A minibinder for the pyrimidine 5'-nucleotidase YjjG, mutation by mutation

The target, pyrimidine 5'-nucleotidase YjjG from Legionellaceae: MPYQVILFDLDDTLIDFTYSQRMGLINIYKKFYSKVEYTLFEHLYKEINTCLWNQVGSEKNSLMPSDVRLLRFVQLNQKLSCSTPVEVIADEYDINLCIHAHWIPNVRTAIEFLHQKGHILGIITNGFIEAQGEKRQRLQLNNWFDCYIVSDEVGVAKPNIEIFNIAIQEITSKRKQVIEKNSMLMVGDSIISDGYGAKNFGIDYCFINNRSLNNESSELPIRYTISSVAHLPACIGYQTEYMNYIKSRKTSDEVLI

The starting minibinder, 63 residues long: SPEYDVPQSQLDRLAELAAGLNDRNRERVLRSGRRMAASGAPEFFDQIVEVKRYEVERLLAEQ

Predicted complex (target, then binder):
Amino acid sequence: MPYQVILFDLDDTLIDFTYSQRMGLINIYKKFYSKVEYTLFEHLYKEINTCLWNQVGSEKNSLMPSDVRLLRFVQLNQKLSCSTPVEVIADEYDINLCIHAHWIPNVRTAIEFLHQKGHILGIITNGFIEAQGEKRQRLQLNNWFDCYIVSDEVGVAKPNIEIFNIAIQEITSKRKQVIEKNSMLMVGDSIISDGYGAKNFGIDYCFINNRSLNNESSELPIRYTISSVAHLPACIGYQTEYMNYIKSRKTSDEVLI
Amino acid sequence: SPEYDVPQSQLDRLAELAAGLNDRNRERVLRSGRRMAASGAPEFFDQIVEVKRYEVERLLAEQ
């Protein structure tokens, strides 16, 4: 069996965060920022948000996701002269991220298959409970995943190896199994957090290239590159068996219109 | 953006703000306040203080 343990990022790896972000931004724009043009609002938000997230998990003066949650709106409000308390804006935004959370197409089927094959599955997400907590329940992630590690709750973020140690300790405690690093795979769309996290921890990395980017990092060992987790079962050696799994579920369990 | 050394005056203001908290909550607020201050220009510090003042008030009510 390839890999005893497979660890996943959440946003834009298992679920369509890009859609949720767009919906959340439209909502808070209408409520709090409608006096400026949407294009300006969106540009400044994305510039600020990217800059702050690039400081999460860095070696020096590292931000935590809960800092980003508020600080992005501190900076945005100053630039746009908005006086709405940032906690009000952040709360509204987080609710919208959660209500729009949904699986990337065919990813749930891949997760169900890997779980049925006996792989131990876990989630490690750089995030905060206000956004990530509700996603776990709404998507019933406990059906397949043994752990759901939110960086802000444990006080450390990817790519720091300690968050991976926490995840494995939780899995080992539940399963009472010895897990070897050479039997582990990290799957995620972020080179900086997931890729360097896997390298630092000493496990294989599957890069989810959902934006068709060219990866040119010569220092990062990438074991697999695929466009979606939906391709992961075939990628790690289940191609025929996974095709049969998909076929049998369509004929026995679901009616397509 | 490069690292920003937080002036001692800003650290002192954060310390005053958190003084009534228990050790665990005080450390949490100070770490977060310092991280936020280090990530921004001095012009954001007053807003960071307001955000942390609100958090301290909530934590004091819970202690």
């Amino acid at each position: 069996m390839p890999y005893q343990v497979i660890l996943f990022d959440l946003d834009d790896t298992l679920i369509d965060f890009t859609y949720s972000q767009r919906m959340g931004l439209i909502n808070i724009y209408k409520k709090f920022y409608s006096k400026v043009e949407y294009t300006l609002f969106e540009h400044l938000y994305k510039e600020i948000n990217t800059c702050l997230w690039n400081q999460v998990g860095s070696e020096k003066n590292s931000l935590m996701p809960s800092d980003v949650r508020l600080l992005r709106f501190v900076q945005l409000n100053q630039k746009l002269s908005c006086s709405t308390p940032v906690e009000v804006i952040a709360d509204e935004y987080d609710i919208n991220l959660c209500i729009h959370a949904h699986w990337i197409p065919n990813v749930r089927t891949a997760i169900e298959f890997l779980h049925q094959k006996g792989h131990i599955l876990g989630i490690i997400t750089n995030g905060f409970i206000e956004a990530q907590g509700e996603k776990r329940q709404r998507l019933q992630l406990n059906n397949w995943f043994d752990c759901y590690i939110v960086s802000d709750e444990v006080g450390v973020a990817k790519p720091n190896i300690e968050i991976f140690n926490i995840a494995i300790q939780e899995i080992t405690s539940k399963r009472k199994q010895v897990i070897e690093k050479n039997s582990m795979l990290m799957v995620g769309d972020s080179i900086i957090s997931d890729g360097y996290g896997a390298k630092n921890f000493g496990i294989d990395y599957c890069f989810i290239n959902n934006r068709s980017l060219n990866n040119e990092s010569s220092e990062l060992p990438i074991r697999y590159t695929i466009s979606s987790v939906a391709h992961l079962p075939a990628c790690i050696g289940y191609q025929t068996e996974y095709m049969n799994y998909i076929k049998s579920r369509k004929t026995s369990d679901e009616v397509l219109i | 953006s490069p690292e920003y050394d937080v002036p001692q005056s800003q650290l002192d203001r954060l310390a005053e703000l958190a003084a009534g908290l228990n050790d665990r909550n005080r450390e949490r607020v100070l770490r977060s306040g310092r991280r936020m201050a280090a990530s921004g220009a001095p012009e954001f510090f007053d807003q960071i203080v307001e955000v942390k003042r609100y958090e301290v008030e909530r934590l004091l009510a819970e202690q």

The site on the target was a helical surface bearing hydrophobic Leu70, Leu71 and Val74, bordered by Asp67, Gln75, Gln78 and Glu87, with a neighboring loop that included Asn61 through Met64. The binder's second helix lay against the loop, Asp67 and Leu71, while its third helix covered the hydrophobic residues and reached Glu87. All structures and outcomes here were computed predictions, and binding was never measured.

Round 1 changed Phe44 to Leu in the binder's third helix, where the aromatic ring had rested against target Val74, Gln75 and Gln78. Predicted binding improved greatly, and the mutation was kept. Leucine still touched Val74 and Gln78. Nearby, binder Val51 gained contact with target Val86, while binder Gln47 lost Val74. A smaller, branched hydrophobic side chain probably fitted this surface better than a rigid ring.

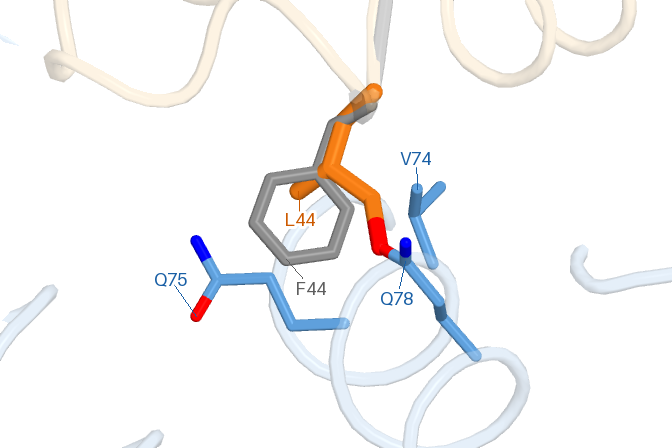
Phe44 to Leu beside target Val74, Gln75 and Gln78, with the old side chain gray, the new one orange and target residues blue. In every panel, a dashed line is a polar contact in that particular model; only those that persist from model to model count as bonds in the text.

Round 2 mutated Val51 to Glu, further along the third helix. The valine had touched target Leu70 and Val86. The change was expected to reduce affinity sharply and was dropped. Glutamate reached the same residues but lay close to target Glu87, so it likely paid both for repulsion and for placing a charge against nonpolar side chains.

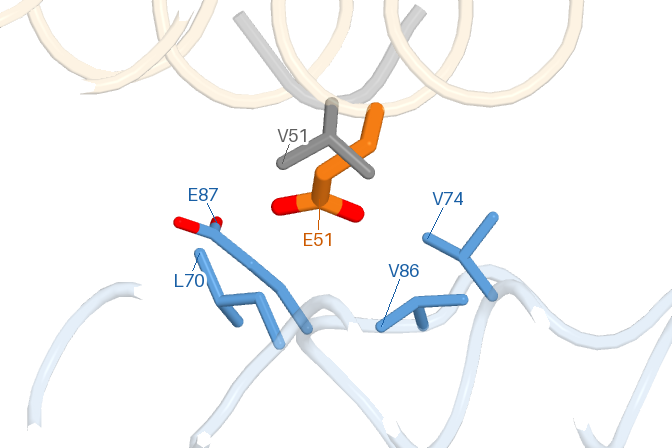
Val51 to Glu, with target Leu70, Val74, Val86 and Glu87.

In round 3, Met36 to Tyr replaced a second-helix residue that had lain against target Asp67 and Leu71. Predicted binding fell far below that of the best design so far, and methionine stayed. The variant could not be placed reliably on the target, so its contacts were unknown. Perhaps a bulky ring could not follow the path of the flexible methionine.

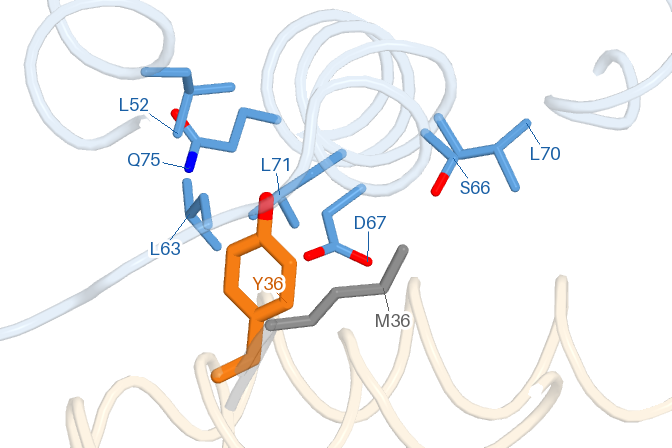
Met36 to Tyr, laid onto the earlier design's pose, among target residues including Leu63, Asp67 and Leu71.

Round 4 combined Arg35 to Asn, Met36 to Val and Leu44 to Asn. On the target, Arg35 had touched Leu63 and Met64 and formed a salt bridge with Asp67, Met36 had met Asp67 and Leu71, and Leu44 had met Val74 and Gln78. The set was predicted to diminish binding severely and was discarded. No dependable binding geometry emerged. Both helices had probably lost useful contacts, but this round could not apportion the blame.

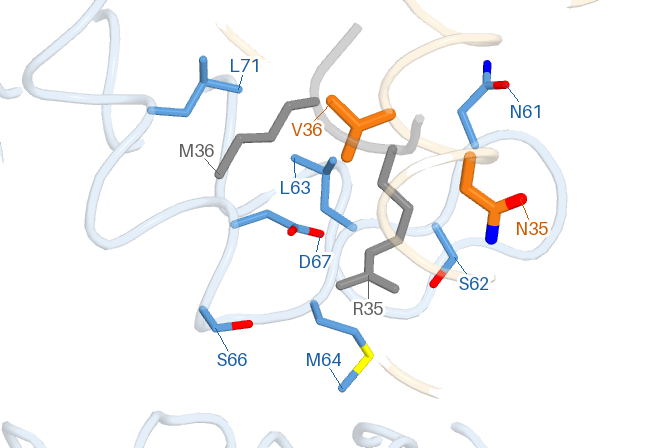
Arg35 to Asn and Met36 to Val, near the target's Asn61 to Met64 loop, Asp67 and Leu71.

Round 5 made Arg35 to Asn alone, replacing the second-helix side chain that ran past target Leu63 and Met64 to Asp67. Predicted binding was reduced, so arginine remained. Asparagine touched target Asn61 and Ser62 and hydrogen-bonded to the Ser62 backbone, while binder Val51 lost target Val86. The new hydrogen bond apparently did not repay the missing salt bridge.

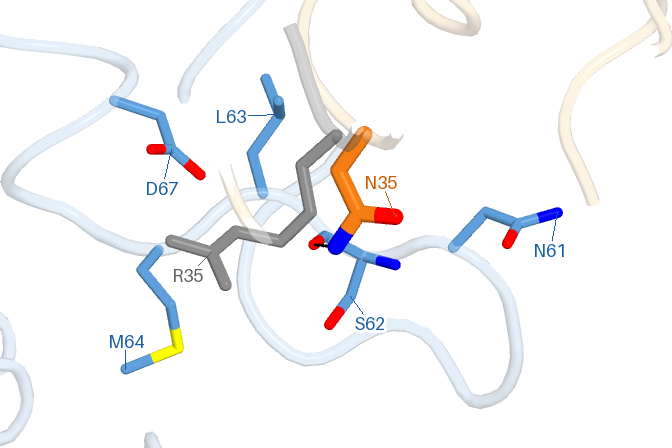
Arg35 to Asn, with target Asn61, Ser62, Leu63, Met64 and Asp67.

Round 6 changed Val51 to Tyr, at the position facing target Leu70 and Val86. This was expected to reduce affinity greatly, and it was not kept. The modelled complex was too uncertain to assign contacts. Together with the glutamate result, it suggested that this spot suited a compact, nonpolar side chain.

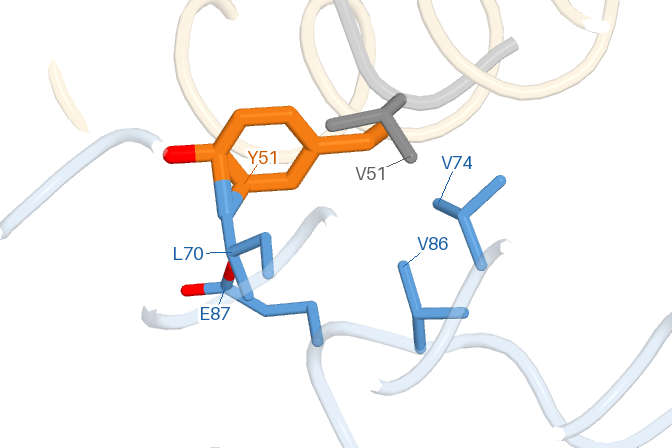
Val51 to Tyr, with target Leu70, Val74, Val86 and Glu87.

Round 7 tried Arg35 to Met, again replacing the partner of target Leu63, Met64 and Asp67. The mutation was predicted to diminish binding strongly and was set aside. Methionine lay along target Asn61, Ser62 and Leu63 without meeting Asp67, and binder Val51 again lost target Val86. Neither a polar nor a hydrophobic neutral residue had matched arginine, which pointed to the value of its charge and reach.

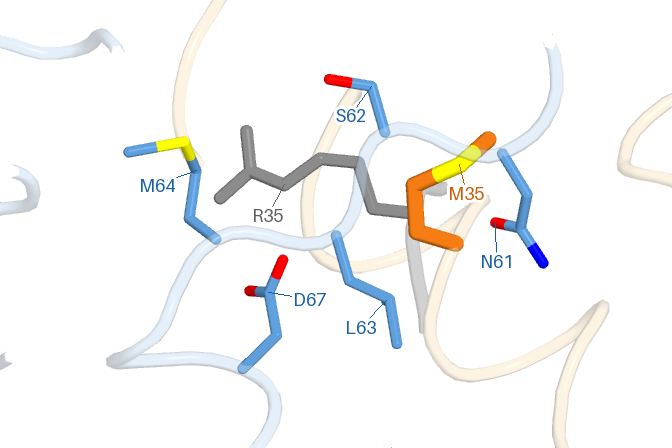
Arg35 to Met beside the target's Asn61 to Met64 loop and Asp67.

In round 8, Leu44 to Gln put an amide where leucine had touched target Val74 and Gln78. Predicted binding was much reduced, and leucine was retained. Glutamine hydrogen-bonded to Gln78, and binder Gln47 regained Val74, but position 44 itself no longer covered that valine. A surface hydrogen bond competes with water, so it was probably worth less than the hydrophobic contact it replaced.

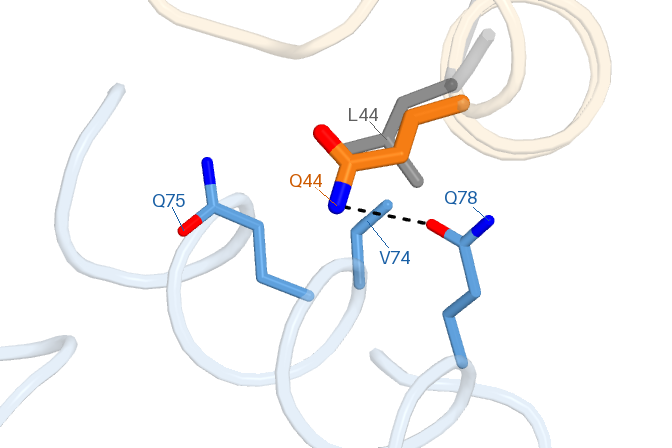
Leu44 to Gln, with target Val74, Gln75 and Gln78.

Round 9 mutated Tyr54 to Arg in the third helix, where tyrosine had leaned on target Glu87. The change was expected to enhance affinity, and it joined Leu44 in the best design so far. Arginine kept the contact and added a salt bridge, the likeliest source of the gain. Elsewhere, binder Tyr4 met target Asn61 and binder Gln47 hydrogen-bonded to target Gln78, while binder Val51 lost target Val86.

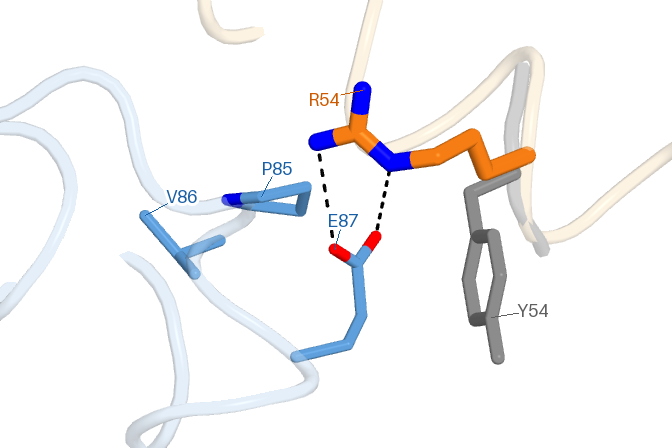
Tyr54 to Arg, with target Pro85, Val86 and Glu87.

Round 10 changed Glu3 to Leu in the loop near the binder's amino terminus. The glutamate had formed a salt bridge with target Lys60 and a hydrogen bond with Asn61. Predicted binding was essentially unchanged, and the variant was not adopted. Leucine settled against Asn61, which binder Tyr4 no longer touched. The contacts gained and lost may have roughly cancelled.

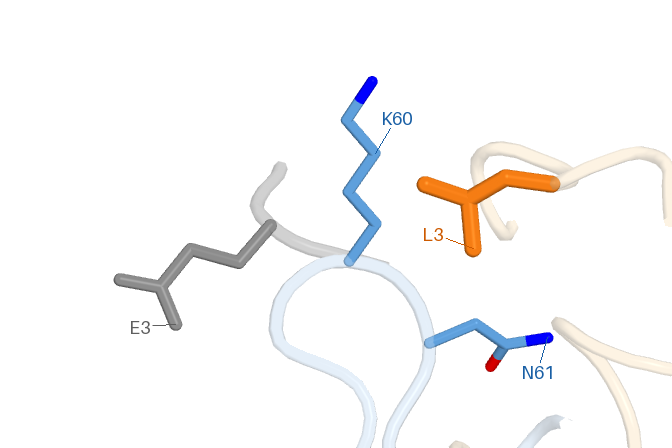
Glu3 to Leu near target Lys60 and Asn61, with the old binder laid onto the new pose.

Round 11 made Arg54 to Gln, replacing the residue paired with target Glu87. This was predicted to diminish binding, so arginine stayed. Glutamine only grazed Glu87, although binder Val51 recovered target Val86. With both tyrosine and glutamine falling short of arginine, positive charge seemed to be what this position rewarded.

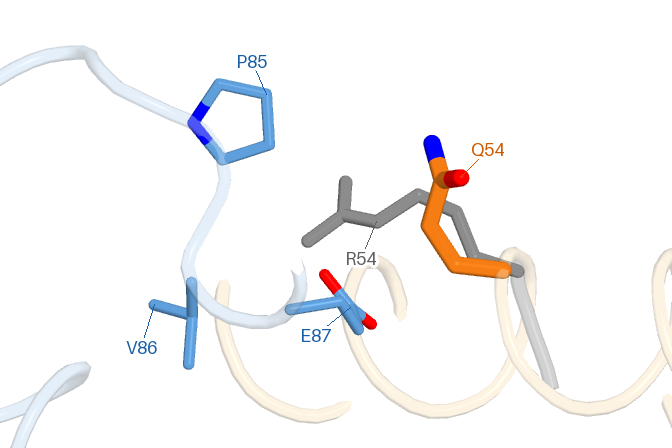
Arg54 to Gln, with target Pro85, Val86 and Glu87.

Round 12 brought together Glu3 to Leu, Ser39 to Ala and Ala41 to Gly. Glu3 had engaged target Lys60 and Asn61. Ser39, in the second helix, had touched target Leu63 and hydrogen-bonded to Gln55, while Ala41, in a loop, had made no lasting target contact. The combination was predicted to boost binding, and all three were carried forward. Leu3 met Asn61, Ala39 kept Leu63 without the hydrogen bond, and Gly41 still had no steady partner. Binder Leu44 picked up contact with target Val74, while binder Tyr4 and Val51 lost target Asn61 and Leu70, respectively. Since Leu3 alone had been neutral, the benefit presumably involved the other mutations or their combination, but the contacts did not clearly explain it.

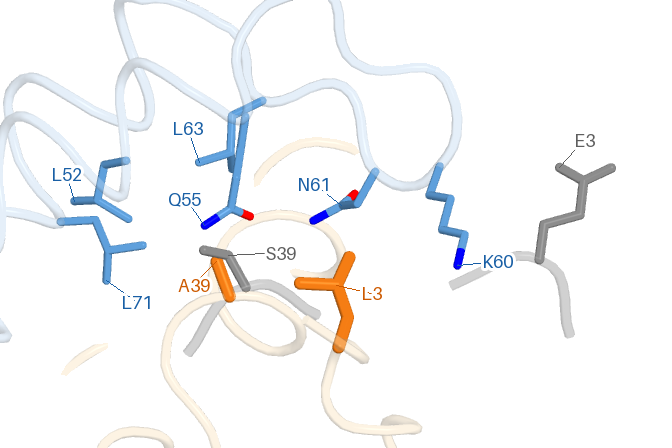
Ser39 to Ala and Glu3 to Leu, with target residues including Gln55, Lys60, Asn61 and Leu63.

Round 13 combined Leu3 to Gln, Met36 to Arg and Ile48 to Val. Leu3 had touched target Asn61, Met36 had touched target Asp67 and Leu71, and Ile48 had met that same leucine from the third helix. Predicted binding dropped steeply, and none of the three was kept. The binder's placement became uncertain. Adding a charge and trimming a side chain around Leu71 may have spoiled its hydrophobic cover, though no mutation was isolated.

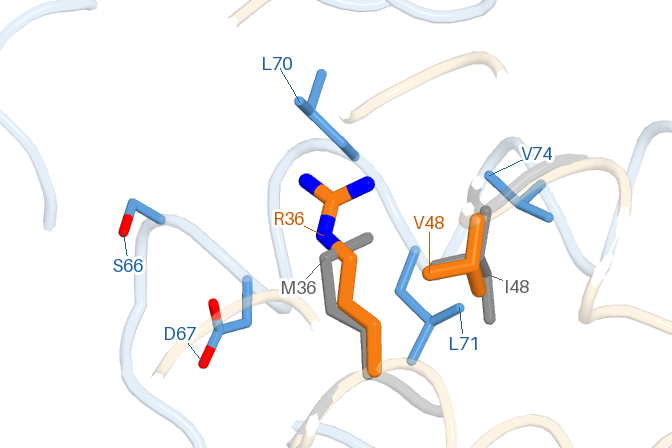
Met36 to Arg and Ile48 to Val, laid onto the earlier design's pose, near target Asp67, Leu70, Leu71 and Val74.

In round 14, Leu3 to Lys altered the loop residue resting on target Asn61. Expected affinity stayed about the same, and leucine remained. Lysine only brushed target Asn61 and Ser62, while binder Arg35 gained contact with Ser62. Acidic, hydrophobic and basic residues had now fared alike here, suggesting that position 3 contributed little.

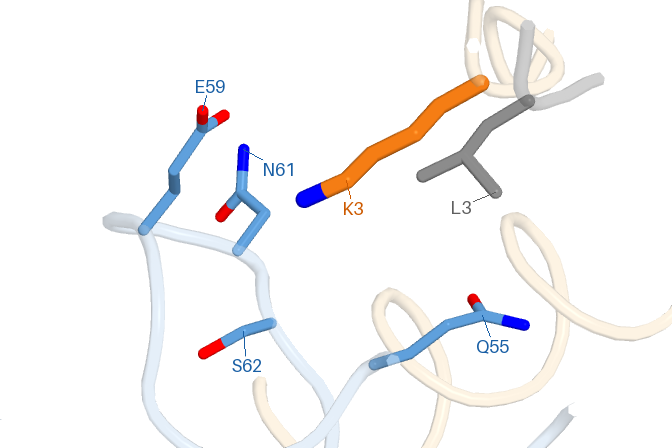
Leu3 to Lys, with target Gln55, Glu59, Asn61 and Ser62.

Round 15 changed Gly40 to Asn in the second helix, where glycine had made only glancing contact with target Leu71 and Gln75. The mutation was expected to reduce affinity greatly and was rejected. Asparagine pressed against both residues and hydrogen-bonded to Gln75, while binder Leu3 lost target Asn61. These contacts did not account for so large a loss. Glycine may have allowed a close approach, or a backbone shape at the helix end, that asparagine disturbed.

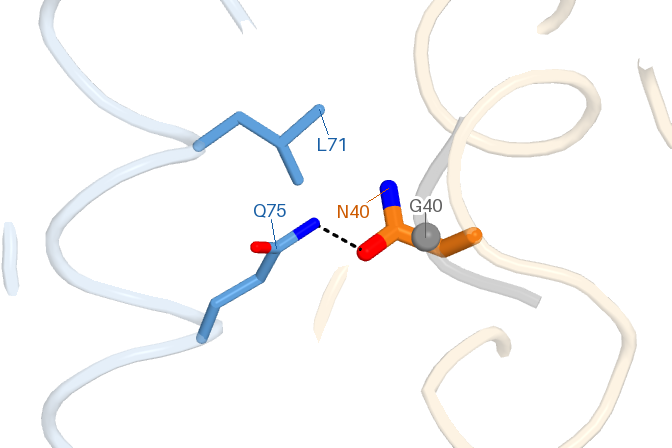
Gly40 to Asn, with target Leu71 and Gln75.

The best design overall came from round 12. It carried Glu3 to Leu, Ser39 to Ala, Ala41 to Gly, Phe44 to Leu and Tyr54 to Arg, and its predicted binding was greatly improved over the start, with a confidently modelled interface.

Its sequence: SPLYDVPQSQLDRLAELAAGLNDRNRERVLRSGRRMAAAGGPELFDQIVEVKRREVERLLAEQ

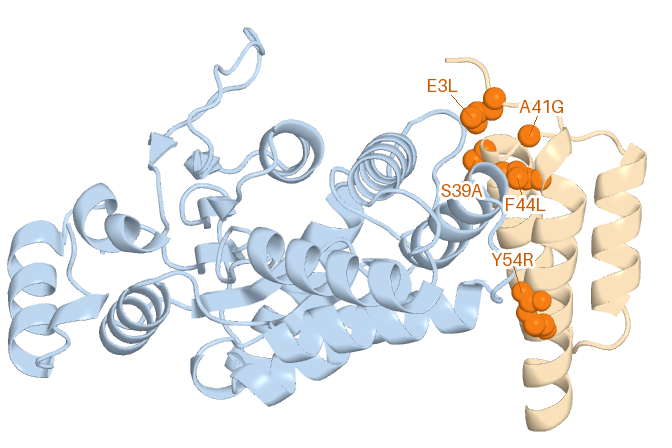
The whole final complex, with the target pale blue, the binder pale orange and side chains that differ from the start as orange spheres.

For this target, the predictions favored a hydrophobic center flanked by positive charges. In the center, binder Met36 and Ile48 covered target Leu71, and binder Leu44 covered target Val74, where it outperformed both phenylalanine and glutamine. On the flanks, binder Arg35 and Arg54 paired with target Asp67 and Glu87. Binder Ser32 and Gln47 added hydrogen bonds to target Asp67 and Gln78, though neither was varied.

The predictions also favored keeping some binder positions small: glycine at 40, valine at 51 even though its contacts had faded by the end, and Ala39 and Gly41, which were supported only as part of a set. Position 3 tolerated varied chemistry. They disfavored aromatic rings at 36, 44 and 51, a negative charge near target Glu87, neutral replacements for either arginine, and amides at 35, 40 or 44, each of which gained a hydrogen bond yet reduced predicted binding.